Designing a minibinder against the Mth938-like domain-containing protein

The site on the Mth938-like domain-containing protein poses a problem of mixed chemistry. It is built mostly from loops, where lysines, arginines and acidic residues lie among methionine, leucine and tryptophan side chains. A binder has to cover the greasy parts while providing partners for the charges and backbone groups it takes out of water. All structures and outcomes here are computed predictions for the interface, not measurements.

The target sequence is: MIESVSMGKLLFKGKVSRSDTIVYSDHMNTKWWIESRTTIEPVDLEDVFKAEPEVVVVGLGFMMPIRISDEAVEAMKAKGIEVHVDKAEKAAELFNKFSSSKKTVGLFHLL

The starting binder, a helical protein of 83 residues, is: SEEDELAAVFQFILYMYPLEEAFEIMRKFFENTSGRVLLSVFEEMLPFASEGNVQRIKTEEDKQKAIAFTREMIEKARKKAAQ

The binder meets the target through helix 1, helix 3 and the loop after helix 3. Each design mutates the best binder so far, called the reference, and is compared with it.

1. F48W/E51K/Q55R/R56M alters helix 3 and the loop. Binder F48 rests on target R18 and binder E51 on target K31, while the two loop residues only graze target W33 and R37, with Q55 also near target D20. The design is predicted to bind more weakly. It has no reliable pose, so new contacts cannot be read. Placing positive charges near target K31 and R37 may be unfavorable, but any of the four mutations could be responsible.

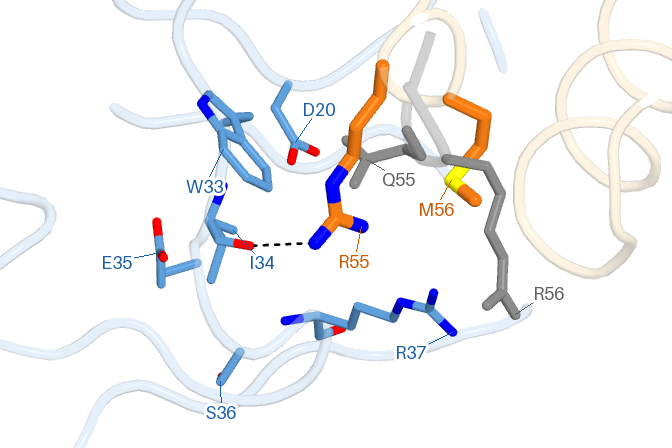
Q55R and R56M near target D20, W33 and R37, with old side chains in gray, new ones in orange and target residues in blue. Here and below, any dashes link polar atoms that lie close in one sampled model; the description keeps to bonds found in a majority of the models.

2. Q55D puts an acid in place of a loop glutamine that brushes target D20, W33 and R37. Binding is predicted to be worse, and the model cannot place the binder with confidence. In this loop, the carboxylate may feel repulsion from target D20 without gaining a compensating interaction.

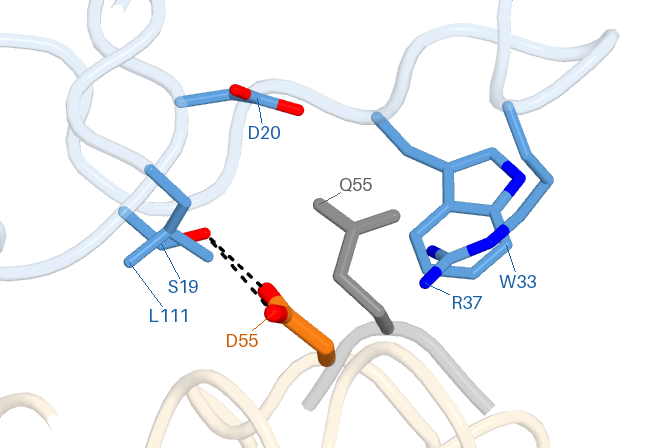
Q55D among target S19, D20, W33 and R37.

3. K58R exchanges the basic residue that lies against target W33 and forms a salt bridge with target E35. The design is predicted to bind about as well as the reference, which stays. Arginine keeps both interactions, and binder R56 now leans on target R37. Either long, positive side chain seems able to span the indole and reach the acid.

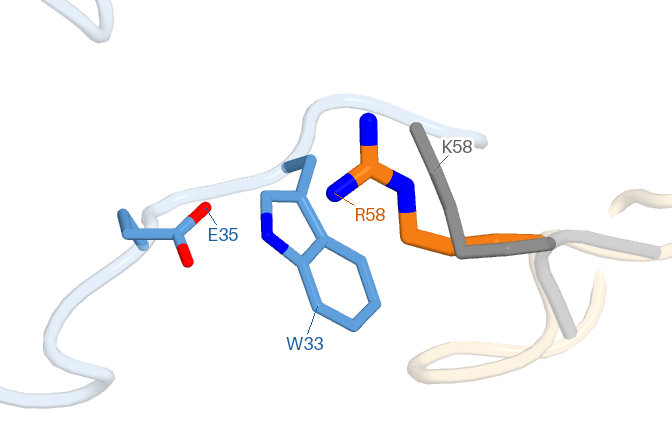
K58R beside target W33 and E35.

4. In A8R/Y15R/E44V/V54A, binder A8 skims target M7 and G8, and V54 has no steady partner. Binder Y15 contacts target R37, M64, H109 and L111 and hydrogen-bonds to the R37 backbone, while binder E44 pairs with target R18. Predicted binding is weaker, with no dependable pose. Losing both a well-embedded aromatic ring and a salt bridge is a plausible cause, though their effects are not separated.

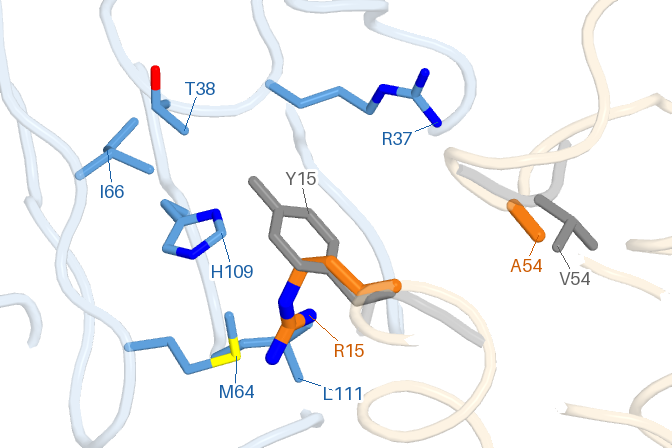
Y15R and V54A, with target R37, M64, H109 and L111.

5. Q11I/Q55F/I57M/K58R combines the lysine-to-arginine swap with three mutations at lightly engaged positions. Binder Q11 grazes target R18 and L111, Q55 grazes target D20, W33 and R37, and I57 just reaches target W33. Predicted binding is essentially unchanged, and the reference stands. Binder I11 now packs against target L111 and R58 holds target W33 and E35, but F55 and M57 find no lasting partner. The added hydrophobic surface apparently buys little overall.

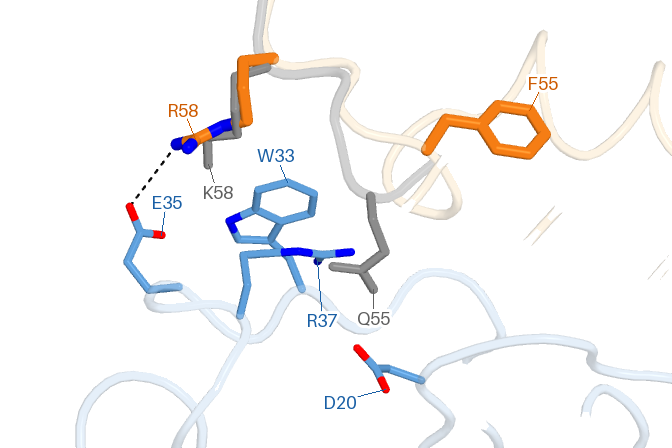
K58R and Q55F near target D20, W33, E35 and R37.

6. D4E/F12W/E44Y/Q55L changes both binder acids that pair with target R18, of which D4 also pairs with target K9. It also enlarges binder F12, which sits on target M64, and replaces the loosely engaged Q55. This design is predicted to bind far worse and has no trustworthy pose. Tyrosine cannot supply the charge of E44, and tryptophan may crowd the methionine, but neither explanation is tested alone.

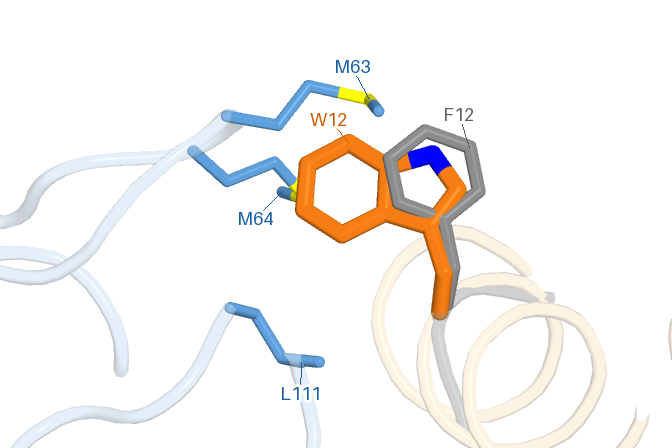
F12W with target M63, M64 and L111.

7. M45F/N53S/K58R/K79E includes two binder positions, 45 and 79, with no steady target contact. Binder N53 hydrogen-bonds to the backbone of target T30 and touches target K31, and K58 lies on target W33 and E35. The design is predicted to bind more tightly and becomes the reference, carrying all four mutations forward. Binder S53 packs against and hydrogen-bonds to target T30, and its backbone bonds to target S19. R58 keeps the lysine's partners, while F45 and E79 stay out of contact. The shorter serine may seat the loop more closely, although the gain belongs to the set as a whole.

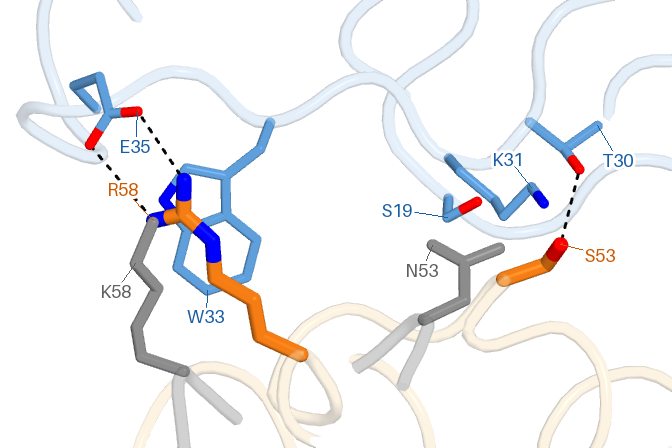
N53S and K58R with target S19, T30, K31, W33 and E35.

8. A8I/F12M/E51G/R58Q touches all three binding segments. In the reference, binder F12 covers target M7 and M64, and R58 engages target W33 and E35. Binder A8 lightly touches target M7 and G8, as E51 does target K31. The prediction is for much weaker binding, without a settled pose. An aromatic ring and a salt bridge are removed together, and glycine may also loosen helix 3.

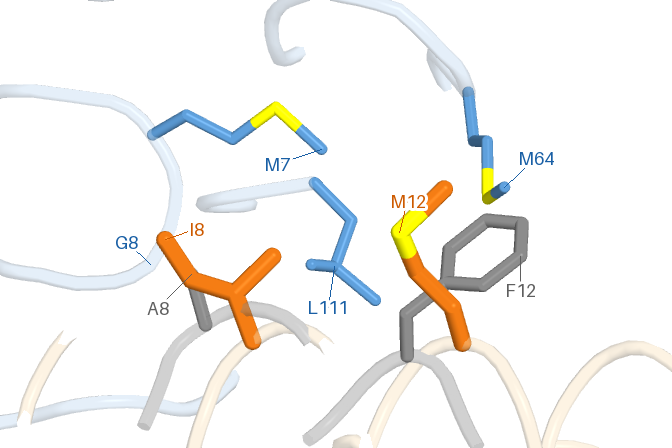
F12M and A8I near target M7, G8, M64 and L111.

9. Q11E adds a negative charge to a binder residue that now rests on target R18. The design is predicted to bind worse. Glutamate still packs against the arginine but forms no salt bridge. Binder D4 and E44 already pair with that residue, so a third acid may pay the cost of shedding water for little return.

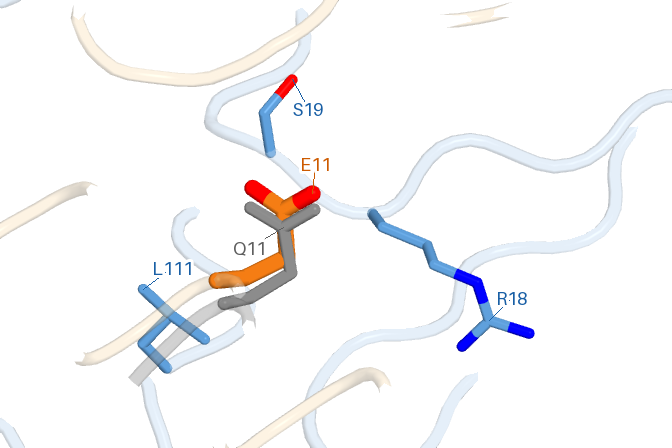
Q11E beside target R18, S19 and L111.

10. E44W replaces the helix 3 glutamate that packs and forms a salt bridge with target R18. Predicted binding falls sharply, and no pose is well defined. Tryptophan can stack on arginine in other settings, but here the lost charge, the added bulk or both appear costly. This single mutation suggests that replacing E44 also contributed in designs 4 and 6.

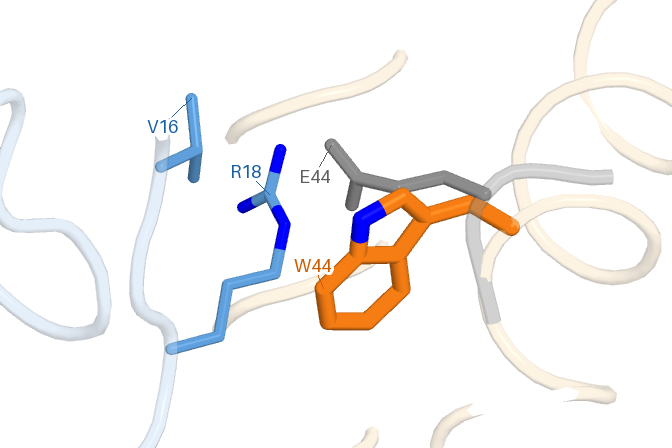
E44W near target V16 and R18.

11. In M16V/V54A/R56H/R58F, binder M16 contacts target M64, V54 grazes target S19, R56 grazes target W33, and R58 engages target W33 and E35. The design is predicted to bind much more weakly. Binder V16 still reaches target M64, H56 settles on target W33, and F12 picks up target M63. However, A54 and F58 have no stable contacts, binder S53 lets go of target T30, and binder F48 leaves target R18. The new packing probably cannot repay the lost salt bridge and loop contacts.

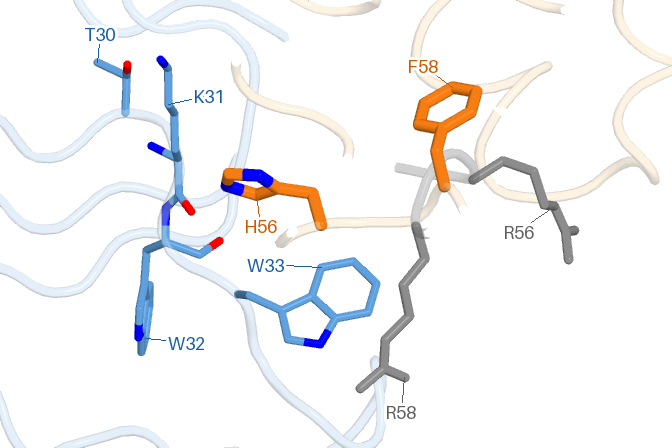
R56H and R58F with target T30, K31, W32 and W33.

12. D4Q/F12K/S53R/R58F replaces four engaged binder residues. D4 pairs with target K9 and R18, F12 covers target M7 and M64, S53 bonds to target S19 and T30, and R58 holds target W33 and E35. Binding is predicted to be far worse. The binder adopts a different pose, with its K12 against target W33 and no steady contacts at the other three positions. Presumably too few anchors remain to hold the original orientation.

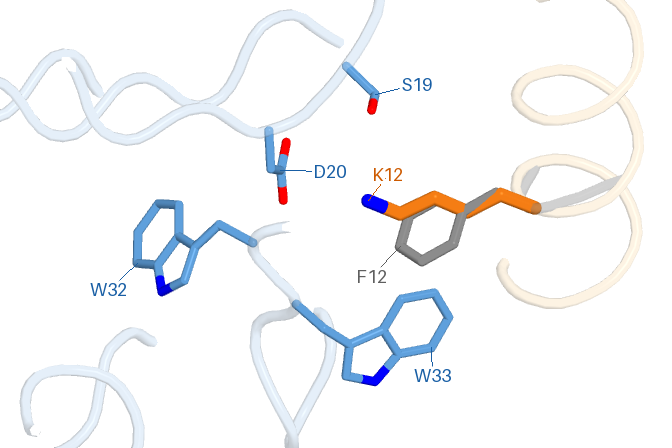
F12K with target S19, D20, W32 and W33.

13. A7Q lengthens a small helix 1 residue that lies against target R18. The design is predicted to bind more weakly. Glutamine keeps that contact, and binder Q11 gains one with target L111. Meanwhile binder E44 loses its packing on target R18, binder S53 its hydrogen bond to target T30, and binder Q55 its contact with target S19. The larger side chain seems to nudge the interface out of register.

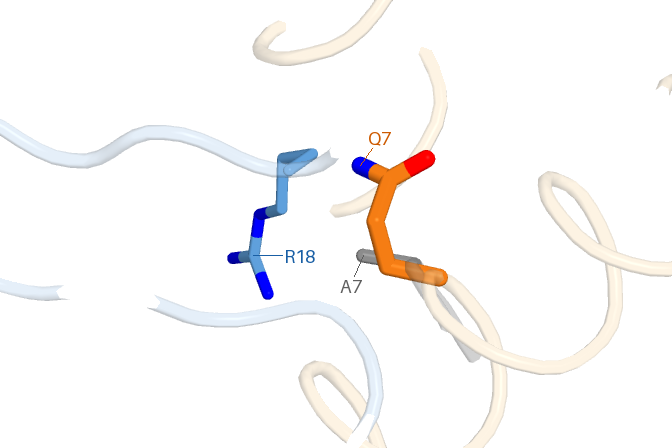
A7Q against target R18.

14. D4Y/Q11W/Y15Q/S53Q removes the salt bridges from binder D4 to target K9 and R18 and enlarges binder Q11, also on R18. It replaces binder Y15, nestled among target R37, M64, H109 and L111, and binder S53, bonded to target S19 and T30. The design is predicted to bind much worse, and its placement is uncertain. Glutamine is unlikely to fill the tyrosine's space, but the other three mutations could each do harm too.

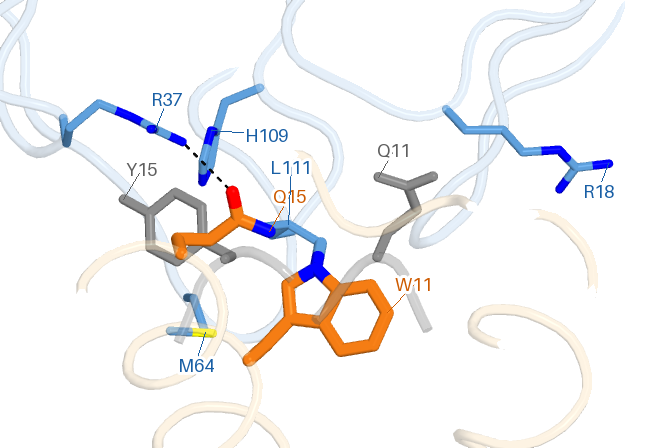
Y15Q and Q11W with target R18, R37, M64, H109 and L111.

15. Q55D returns, now in a reference where the binder's glutamine packs on target S19. This time the design is predicted to bind better, and it becomes the reference. Binder D55 packs against target S19 and D20, hydrogen-bonds to the D20 backbone, and uses its own backbone to bond with target R37. Binder F48 also gains target V16. These contacts seem to outweigh the nearby negative charge of target D20. The same mutation was unfavorable in design 2, so its effect depends on the mutations from design 7, perhaps because S53 positions the loop differently.

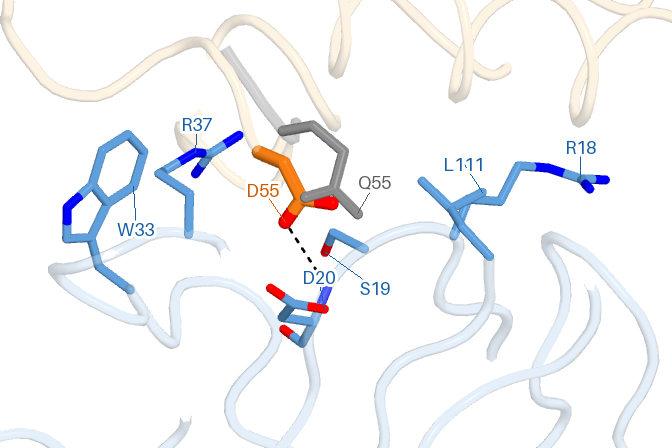
Q55D among target S19, D20, W33 and R37.

16. S53W puts the largest side chain where the binder's serine packs on target T30 and hydrogen-bonds to target T30 and S19. Predicted binding is far weaker, with no convincing pose. The indole probably cannot fit where the loop approaches the target so closely, and the serine hydroxyl is lost as well.

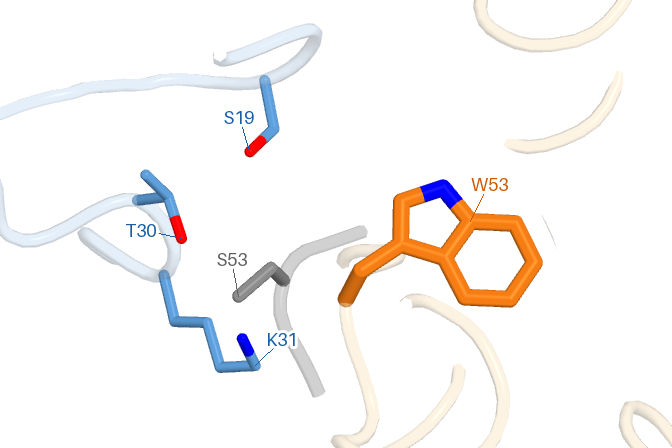
S53W near target S19, T30 and K31.

17. D4E adds one methylene to the binder acid that bridges target K9 and R18. The design is predicted to bind worse. Both salt bridges survive, and binder Q11 gains hydrogen bonds to the backbones of target G8 and R18, but binder A7 comes away from target R18. The longer acid may shift helix 1, though the contacts do not clearly explain the loss.

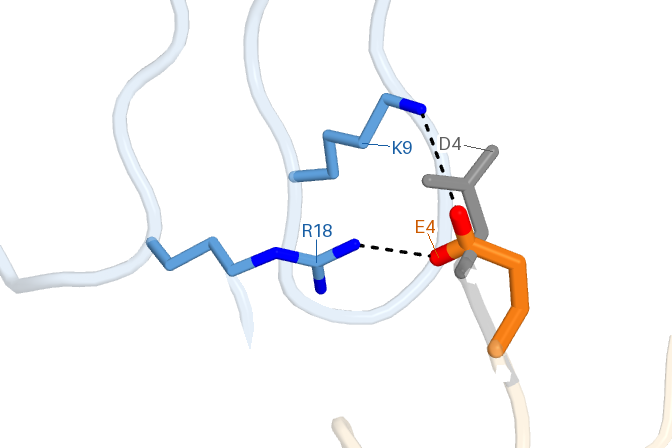
D4E with target K9 and R18.

18. S50E changes a helix 3 serine that has no steady contact with the target. The design is predicted to bind more tightly and becomes the reference. Glutamate makes no direct contact either, so the contacts do not explain the gain. Better helix stability or long-range attraction to the target's basic residues are possibilities.

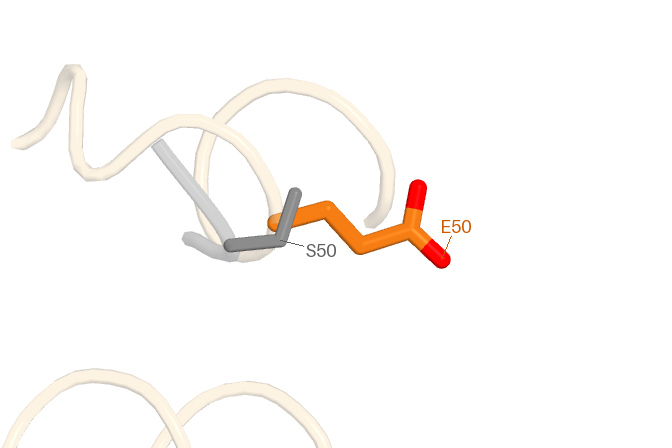
S50E on the binder, with no target residue close enough to be drawn.

Design 18 is the best overall and carries M45F/S50E/N53S/Q55D/K58R/K79E. It has a confidently modelled interface and is predicted to bind far better than the starting binder.

Its sequence is: SEEDELAAVFQFILYMYPLEEAFEIMRKFFENTSGRVLLSVFEEFLPFAEEGSVDRIRTEEDKQKAIAFTREMIEKAREKAAQ

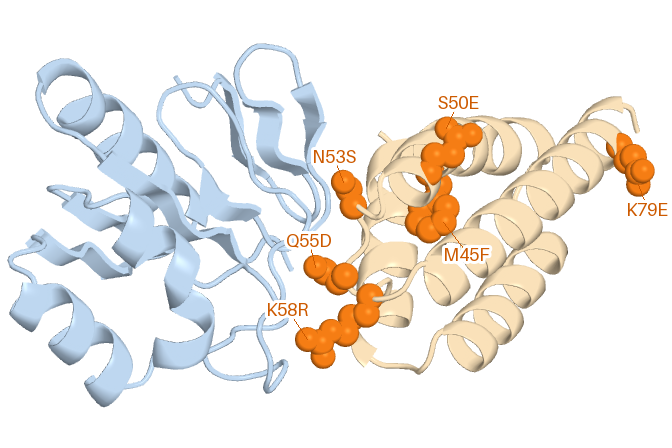
The final complex, with the target in pale blue, the binder in pale orange and side chains that differ from the start as orange spheres.

The predictions favor a binder that surrounds target R18. Binder D4 and E44 supply the salt bridges, with the short aspartate preferred at position 4, where it also reaches target K9. A small A7, a neutral Q11 and an aromatic F48 pack around the arginine. Beside this, binder F12 and M16 cover target M64, and binder Y15 fits among target R37, M64, H109 and L111 while hydrogen-bonding to target D20 and the R37 backbone. The case for those three residues and F48 rests on their contacts and on combined mutations, since none is changed alone.

In the binder's loop, the predictions favor a small polar residue at 53 against target T30, and lysine or arginine at 58 to lie on target W33 and pair with target E35. Aspartate at 55 helps by bonding to the backbone of target D20, but only in the background that includes S53. Glutamate at 50 is favored without touching the target. The changes to avoid are extra bulk at 7 or 53, a longer acid at 4, another acid at 11, and loss of the charge at 44 or, probably, 58.